The target is an HTH marR-type domain-containing protein from Natrialbaceae, possibly a single domain of it: MSLPEHTADVDDLPWSAKHVLWILEDVGGSIRRDELQEETEMPRRTLDRALTRLEDADIVRRDRDGDDDLRFVRVEITERS

The starting antibody Fv, with heavy (HC) and light (LC) chains each numbered sequentially: VH: EVQLVQSGAEVKKPGESLRISCKGSGYTFTSYWITWVRQMPGKGLEWMGRIYPGNSKTNYSPSFQGHVTISADKSISTAYLQWSSLKASDTAMYYCARPAGLFTRRFEYWGQGTLVTVSS VL: DIQMTQSPSSLSASVGDRVTITCRASQSIGKVLNWYQQKPGKAPKLLIYAADRLQSGVPSRFSGSGSGTDFTLTISSLQPEDFATYYCQQPGFDGNPTFGQGTKVEIK

A model of the two together, with the target as the first chain:
């Protein structure tokens, strides 16, 4: 499955998810969740819903290393093969 | 380096057809949207629509839906903007643009523009 | 659709002046706002993205600020090559991208 097909379909995502994705691309494809919240200026629940939508679409992943403190969870655009 | 090179200036009469082109180089043409922007003389920038050459998906501004056709030929890395019947009000500069990345709509790369003049 | 309103529509300034241009969105767009510079007969050039991030190769005298609905482009010390028209742009927060109407910066 080519990346261009997946990329073309992102227009159907809700605005909050697209906003997160655009910020992720601007910062190089990987950022800490707390920094992402700061950059997007989204309420926590809005950001979490957006991330869930992006994960469900297999566009991003959350790396839950050391998961007692969600501030340090990394959000990454998924790699392509 | 990424480049977008547009076809040359056109002088046309109302009712004539026209197709102008935008050739992309220095990147994978099928992986990025190509956008068309109109600028009427002395006026600002207007987003007209875009195409994703990888699958030919298009989006149009309502102001241009049905008036222009956006297409691409991926075998020669070229996008097109086309009118079947030009109006005097189509006189403008037309730019193609490519976004900075796969998802964003900040336009980092622009063609040099194609001046289209439509007059009797 | 989100409307972008720039102020002023034009201004006259001298080399060395501090210039401030504002852009207002009809609804909140967070920090998702871009600024472009356009010189006569030339294509627009991206200056600022994400409200306050400087595009590579753009001189540091340009800066952006703001979030929500109110945004500012500042030129700290105007240079001869900065006489141009400036546009803000929202990239499609709710629908299609839209541009502000432009602000023309002219030499006094």
């Amino acid at each position: 499955m080519s990346l261009p097909e997946h990329t073309a379909d992102v227009d159907d995502l809700p605005w909050s998810a697209k906003h997160v994705l655009w910020i992720l691309e601007d910062v190089g494809g990987s950022i800490r969740r707390d920094e992402l919240q700061e950059e997007t200026e989204m309420p926590r629940r809005t950001l979490d819903r957006a991330l869930t939508r992006l994960e469900d679409a297999d566009i991003v992943r959350r790396d839950r290393d050391g998961d007692d403190d969600l501030r340090f969870v990394r959000v990454e655009i998924t790699e392509r093969s | 380096e990424v480049q977008l090179v547009q076809s040359g200036a056109e002088v046309k009469k109302p009712g004539e057809s026209l197709r102008i082109s935008c050739k992309g180089s220095g990147y994978t043409f099928t992986s990025y949207w190509i956008t068309w922007v109109r600028q009427m003389p002395g006026k600002g920038l207007e987003w007209m629509g875009r195409i994703y050459p990888g699958n030919s998906k298009t989006n149009y501004s309502p102001s241009f839906q049905g008036h222009v056709t956006i297409s691409a030929d991926k075998s020669i890395s070229t996008a097109y903007l086309q009118w079947s019947s030009l109006k005097a009000s189509d006189t403008a500069m037309y730019y193609c643009a490519r976004p900075a990345g796969l998802f964003t709509r900040r336009f980092e790369y622009w063609g040099q523009g194609t001046l289209v003049t439509v007059s009797s | 659709d989100i409307q972008m309103t720039q102020s002023p529509s034009s201004l006259s300034a001298s080399v060395g002046d501090r210039v401030t241009i504002t852009c207002r969105a009809s609804q909140s767009i967070g920090k998702v706002l871009n600024w472009y510079q356009q010189k006569p007969g030339k294509a627009p050039k991206l200056l600022i993205y994400a409200a306050d991030r400087l595009q590579s190769g753009v001189p540091s005298r340009f800066s952006g600020s703001g979030s929500g609905t109110d945004f500012t482009l500042t030129i700290s010390s105007l240079q001869p090559e900065d006489f141009a028209t400036y546009y803000c742009q929202q990239p499609g927060f709710d629908g299609n991208p839209t541009f502000g109407q432009g602000t023309k910066v002219e030499i006094k």

No experiment stands behind what follows; the structures and binding outcomes alike are computed predictions.

## Step 1: HC Asn55 and Leu102

The variant with serine in place of HC Asn55 and valine in place of HC Leu102 roughly matched the starting design in predicted affinity. Asn55, in CDR-H2, had only grazed the target's Ala8. In CDR-H3, the shorter valine lost leucine's contact with target Leu3 but kept the backbone hydrogen bond to Glu25, which may be what mattered there. The starting design remained the current lead.

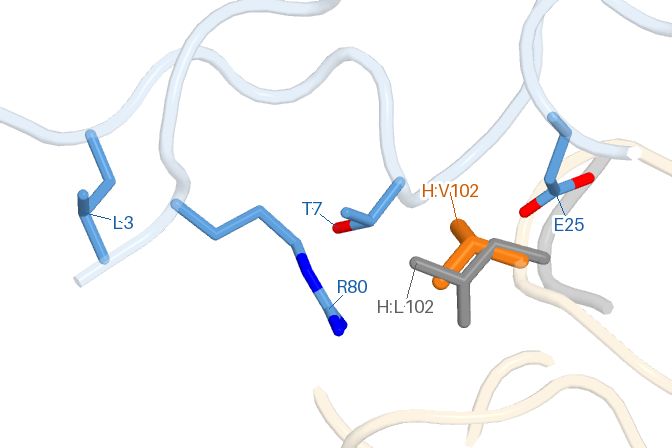
Valine (orange, new) in place of HC Leu102 (gray, old), with target Leu3, Thr7 and Glu25 (blue). Only one of the repeated predictions is pictured each time, with dashes for its possible hydrogen bonds; the description keeps to bonds found in a majority of the models.

## Step 2: HC Tyr52 and Arg106

Against the current lead, asparagine in place of HC Tyr52 with glycine in place of HC Arg106 was predicted to make a poorer binder. Tyr52 had lain against target Pro4 and Ala8 and hydrogen-bonded to the Pro4 backbone, while Arg106 in CDR-H3 had formed a salt bridge with Asp26. The variant could not be placed reliably on the target, and either swap could have been responsible. Both were dropped.

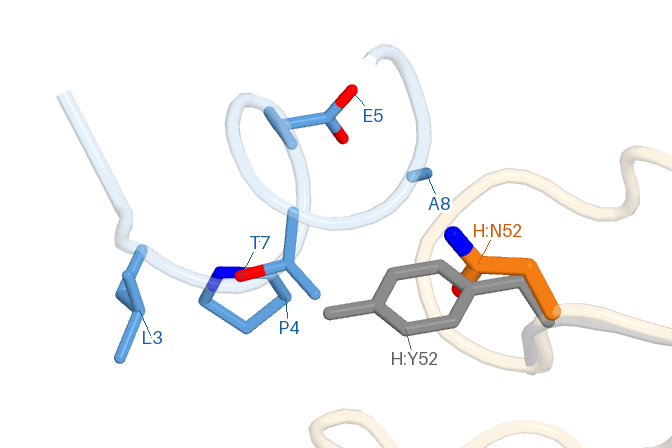
Asparagine in place of HC Tyr52, laid onto the earlier pose, near target Pro4, Thr7 and Ala8.

## Step 3: HC Tyr52 and Leu102

For serine in place of HC Tyr52 with valine in place of HC Leu102, the prediction was essentially no change in affinity. Serine made no lasting contact, while valine touched target Leu3 and Pro4 and kept the backbone bond to Glu25. The tyrosine ring thus looked dispensable, which shifted suspicion for step 2 toward the loss of Arg106. The lead stood.

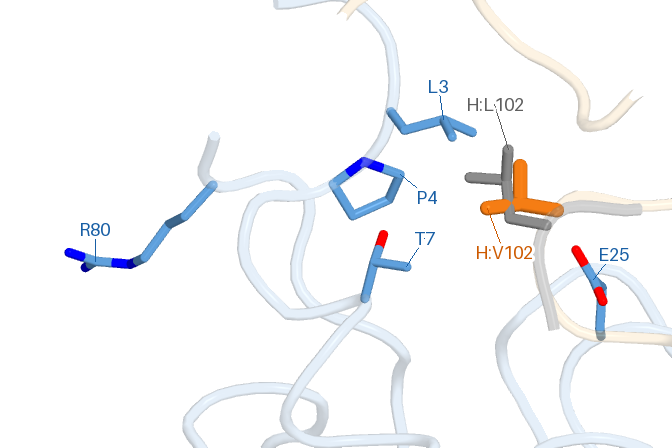
Valine in place of HC Leu102, with target Leu3, Pro4 and Glu25.

## Step 4: LC Phe93

Putting serine in place of LC Phe93 kept predicted affinity about where it was. The CDR-L3 phenylalanine had rested on target Trp15; serine still touched that residue and added a hydrogen bond, perhaps offsetting the lost aromatic surface. The swap was not kept.

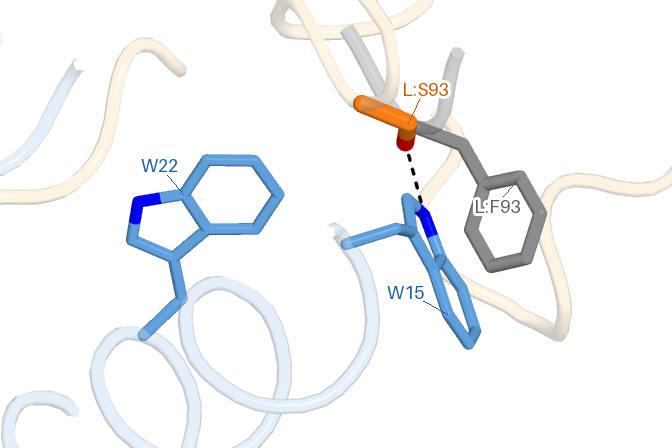
Serine in place of LC Phe93, beside target Trp15 and Trp22.

## Step 5: HC Arg50

With alanine in place of HC Arg50, the antibody was expected to bind about equally well, so the lead stayed. This CDR-H2 arginine had formed a salt bridge with target Asp11, and alanine made no stable contact. HC Arg105 also paired with Asp11 in the lead, so the bridge may have been redundant.

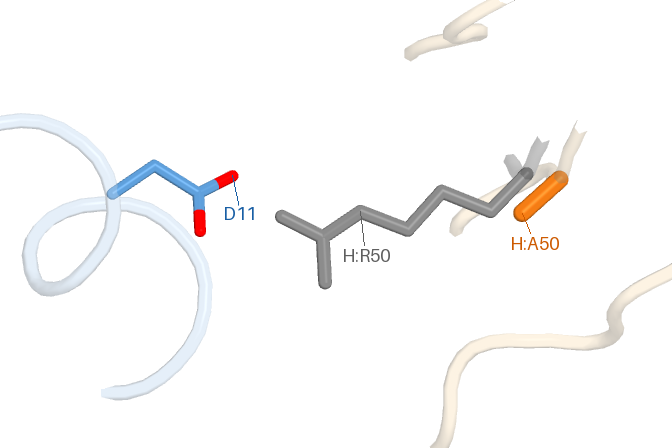
Alanine in place of HC Arg50, with target Asp11.

## Step 6: HC Arg50

The variant carrying threonine in place of HC Arg50 was about level with the current lead in modelled affinity. The bridge disappeared again, but HC Asn59 now hydrogen-bonded to target Asp11 and HC Lys57 paired with Asp12. This acidic patch seemed able to accept alternative partners. Arginine was retained.

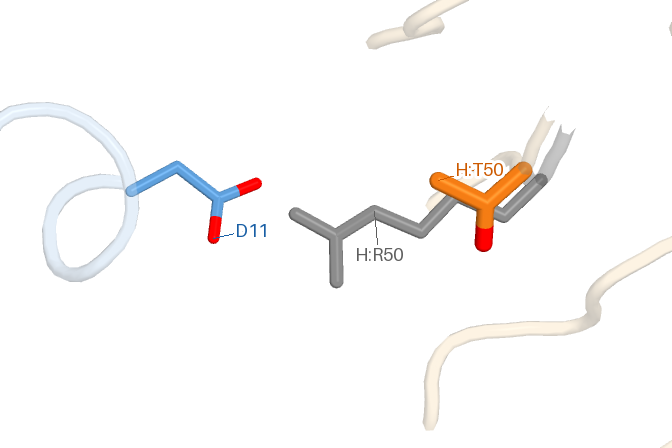
Threonine in place of HC Arg50, with target Asp11.

## Step 7: LC Phe93

Compared with the current lead, tryptophan in place of LC Phe93 was predicted to leave binding much the same. The larger ring lay against target Trp15, as phenylalanine had, and found no new partner. With serine also tolerated, size alone did not appear to matter here. The lead was unchanged.

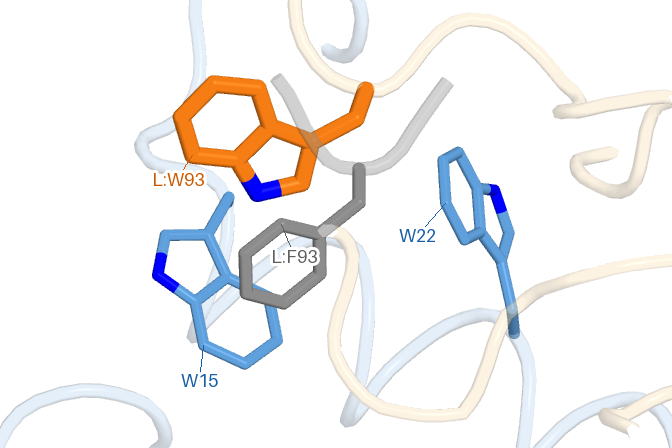
Tryptophan in place of LC Phe93, beside target Trp15 and Trp22.

## Step 8: HC Ser31 and LC Gly92

Arginine in place of HC Ser31 and asparagine in place of LC Gly92 gave no clear change in predicted affinity. At CDR-H1 position 31, a glancing contact with target Pro4 became one with Ser2. In CDR-L3, asparagine lost glycine's faint contacts with Lys18 and Trp22. The pose shifted, but both positions seemed peripheral, and neither swap was carried forward.

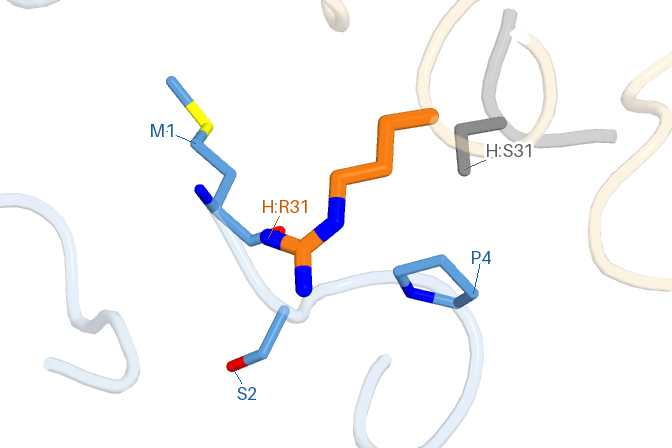
Arginine in place of HC Ser31, near target Met1, Ser2 and Pro4.

## Step 9: LC Pro91

Introducing glycine in place of LC Pro91 left computed affinity roughly unchanged. The CDR-L3 proline had sat against target Trp22, and glycine lost that contact, which suggests it contributed little by itself. Proline stayed.

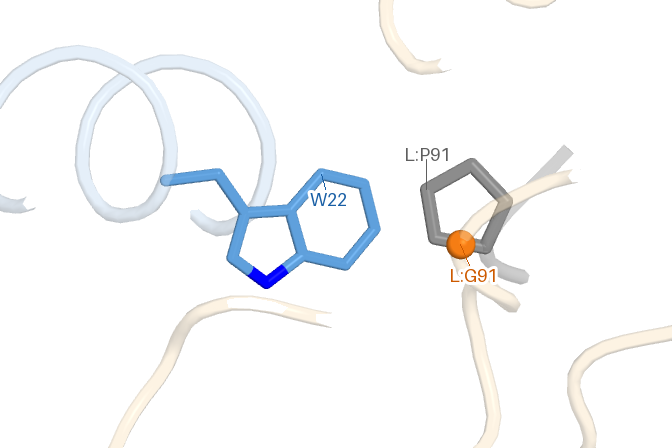
Glycine in place of LC Pro91, with target Trp22.

## Step 10: HC Arg105

With glycine in place of HC Arg105, the antibody was expected to bind worse, and the swap was rejected. The arginine had reached from CDR-H3 to target Asp11; the variant had no convincing pose. The lost salt bridge was one possible cause, but glycine also frees the backbone and may have loosened the loop.

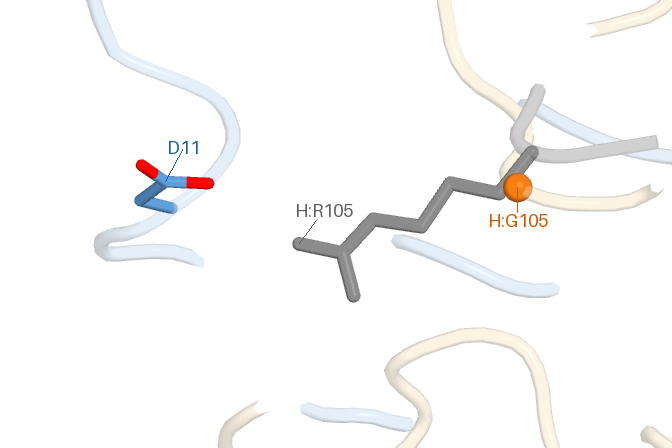
Glycine in place of HC Arg105, with target Asp11.

## Step 11: LC Gly30

The variant with tyrosine in place of LC Gly30 exceeded the current lead in predicted affinity. Glycine had made no stable contact from this CDR-L1 position, whereas tyrosine packed against target Trp15, His19, Glu41 and Met42. A broad ring suits such a mix of aromatic, sulfur-containing and polar side chains, and it probably helped by covering unused surface. This became the current lead.

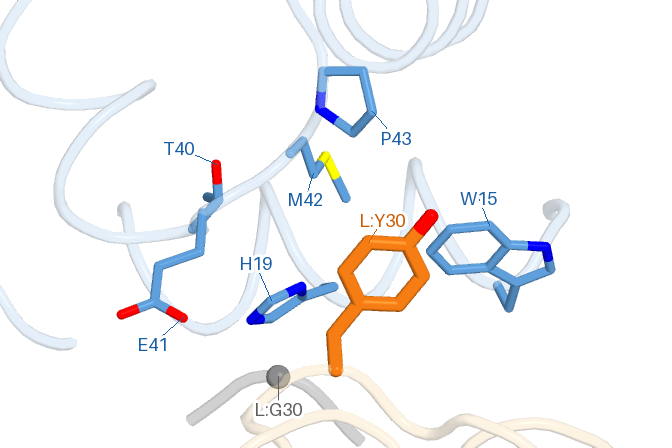
Tyrosine in place of LC Gly30, among target Trp15, His19, Glu41 and Met42.

## Step 12: HC Arg105 and LC Asp52

Against that lead, proline in place of HC Arg105 with arginine in place of LC Asp52 was predicted to make a better binder. Proline gave up the Asp11 salt bridge and settled against target Trp22, while neighbouring HC Thr104 gained a hydrogen bond to Glu25. In CDR-L2, an aspartate with no lasting contact became an arginine paired with target Glu39, a sensible charge reversal beside an acidic surface.

Neither swap was tested alone, so the credit cannot be divided. Still, the Arg105 bridge was dispensable in this setting, hinting that glycine's problem had been flexibility, which proline restricts. Both swaps entered the lead.

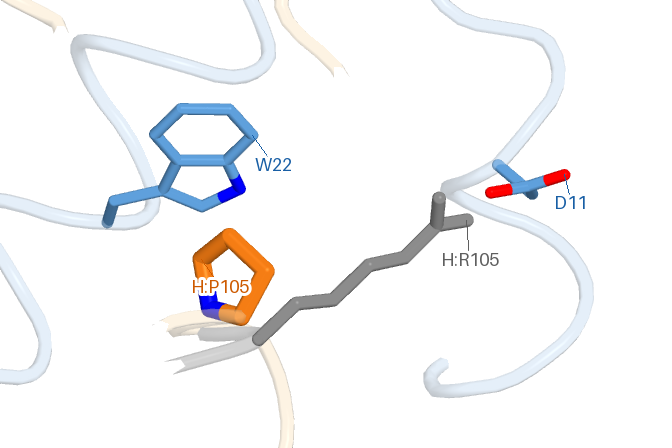
Proline in place of HC Arg105, with target Asp11 and Trp22.

## Step 13: LC Phe93

For proline in place of LC Phe93, the prediction was a gain in affinity. Phenylalanine had touched only target Trp15. Proline packed against Trp15, His19 and Trp22, and its backbone hydrogen-bonded to Lys18. Elsewhere, LC Gln27 met Trp15, HC Thr104 met Trp22 and HC Phe103 met Ile77.

The compact ring probably shaped CDR-L3 to sit closer to this helix, something serine and tryptophan had not achieved, although they were tried on an earlier lead. The swap was carried forward.

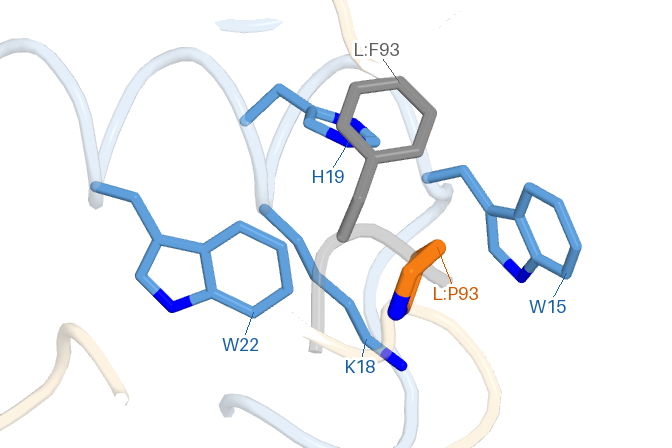
Proline in place of LC Phe93, the old binder laid onto the new pose, with target Trp15, Lys18, His19 and Trp22.

## Step 14: HC Phe103 and Arg106

Putting arginine in place of HC Phe103 and histidine in place of HC Arg106 lowered predicted affinity sharply, and no dependable pose emerged. Phe103, in CDR-H3, had nestled among target His6, Val10, Leu21, Glu25 and Ile77, with backbone hydrogen bonds to Trp22 and Glu25. That largely hydrophobic pocket would be a poor home for a charge. Histidine, shorter and mostly neutral, would also struggle to replace the Arg106 bridge to Asp26. Either or both could explain the loss, and the lead stood.

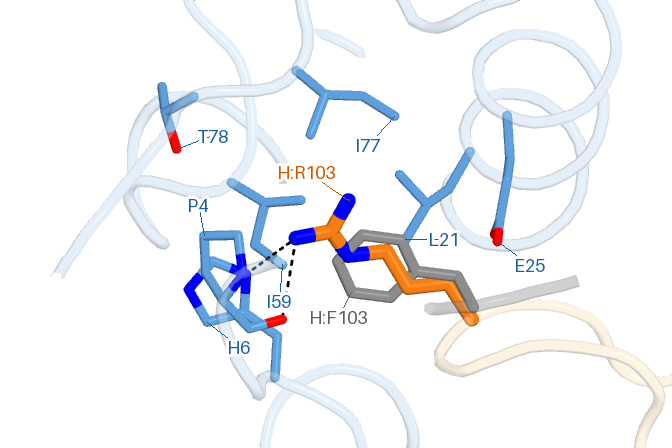
Arginine in place of HC Phe103, with target His6, Leu21, Glu25 and Ile77.

## Step 15: HC Lys57

With arginine in place of HC Lys57, binding was expected to be about equally good. In the current lead this CDR-H2 lysine formed a salt bridge with target Asp11. Arginine preserved it and added contact with Thr7, but the conservative exchange brought no evident benefit and was not kept.

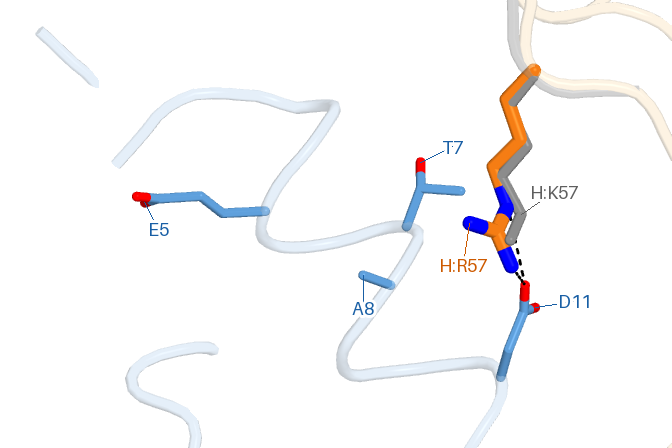
Arginine in place of HC Lys57, near target Thr7, Ala8 and Asp11.

## Step 16: HC Arg106

The variant with methionine in place of HC Arg106 fell far below the current lead in modelled affinity. Uncharged methionine lost the salt bridge to target Asp26 and lay against Trp22 instead. The pose shifted, and HC Phe103 and Thr104 both lost hydrogen bonds to Trp22. This lone swap suggested that the bridge holds CDR-H3 in register, consistent with the losses that accompanied glycine and histidine here. Arginine stayed.

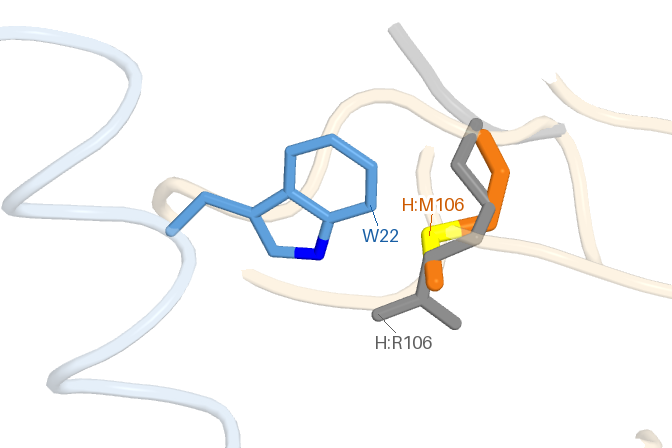
Methionine in place of HC Arg106, the old binder laid onto the new pose, with target Trp22.

## Step 17: HC Lys57 and Gly101

Relative to the current lead, asparagine in place of both HC Lys57 and HC Gly101 was predicted to leave binding about the same. Asn57 lost the Asp11 bridge and only brushed target Thr7, while Asn101 in CDR-H3 packed against Glu25, which glycine had scarcely reached. The effects may have cancelled, or both may have been small. Neither swap was kept.

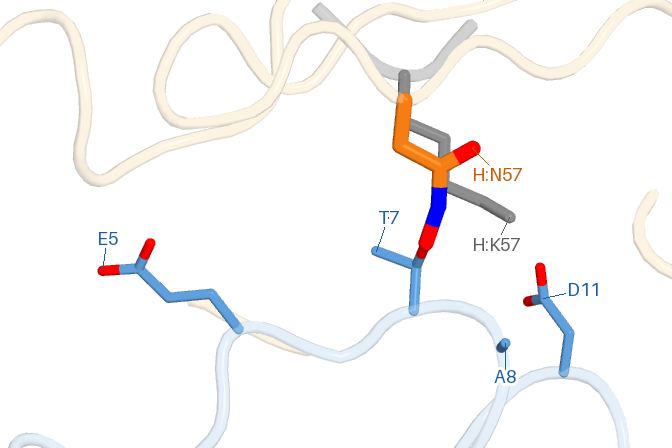
Asparagine in place of HC Lys57, near target Thr7, Ala8 and Asp11.

## Step 18: HC Arg50

For proline in place of HC Arg50, the prediction was a large loss of affinity. The bridge to target Asp11 vanished, but it had also vanished with alanine and threonine, so contacts alone do not explain this. Proline may have distorted the strand at the base of CDR-H2. The bridge may also have mattered more once HC Arg105 was gone. The swap was rejected.

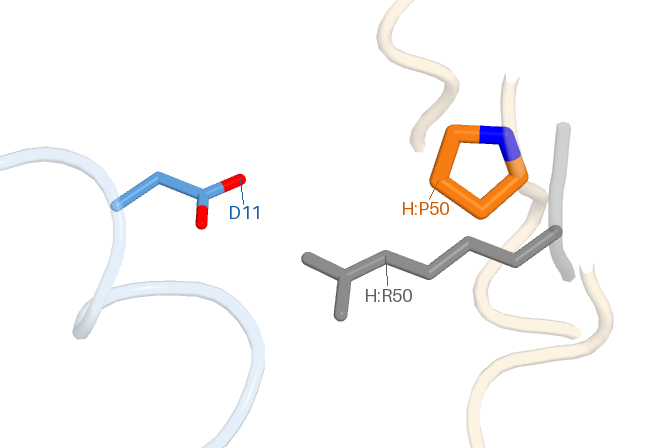
Proline in place of HC Arg50, with target Asp11.

## What the target wants

The best design was the lead from step 13, carrying HC Pro105 and LC Tyr30, Arg52 and Pro93. It was predicted to bind far better than the start, with moderate confidence in the modelled interface.

Its sequence: VH: EVQLVQSGAEVKKPGESLRISCKGSGYTFTSYWITWVRQMPGKGLEWMGRIYPGNSKTNYSPSFQGHVTISADKSISTAYLQWSSLKASDTAMYYCARPAGLFTPRFEYWGQGTLVTVSS VL: DIQMTQSPSSLSASVGDRVTITCRASQSIYKVLNWYQQKPGKAPKLLIYAARRLQSGVPSRFSGSGSGTDFTLTISSLQPEDFATYYCQQPGPDGNPTFGQGTKVEIK

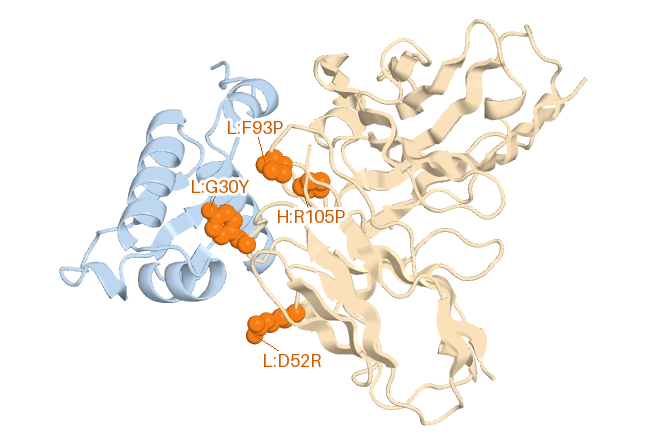
The whole final complex, target pale blue and binder pale orange, with side chains changed from the start as orange spheres.

The predictions favor an interface built around the target helix spanning Trp15 to Asp26. In CDR-H3, that means arginine at HC 106 facing Asp26, hydrogen bonds from HC 102 to 104 toward Trp22 and Glu25, and probably a hydrophobic ring at HC 103 beside Val10, Leu21 and Ile77, though that position was never changed alone. On the light chain, they favor tyrosine at LC 30 over target His19 and Met42, and proline at LC 93 against Trp15, His19 and Trp22.

Proline at HC 105 and arginine at LC 52 were favored as a pair, although the Arg52 bridge did not persist in the final model. There, LC Arg53 paired with target Glu39 and LC Lys31 with Glu41, so positive charge appears to suit that acidic edge. The CDR-H2 side chains facing the target's N-terminal stretch and Asp11 were generally more forgiving.

The predictions argue against removing the charge at HC 106, putting glycine at HC 105 or proline at HC 50, and, less certainly, burying a charge at HC 103.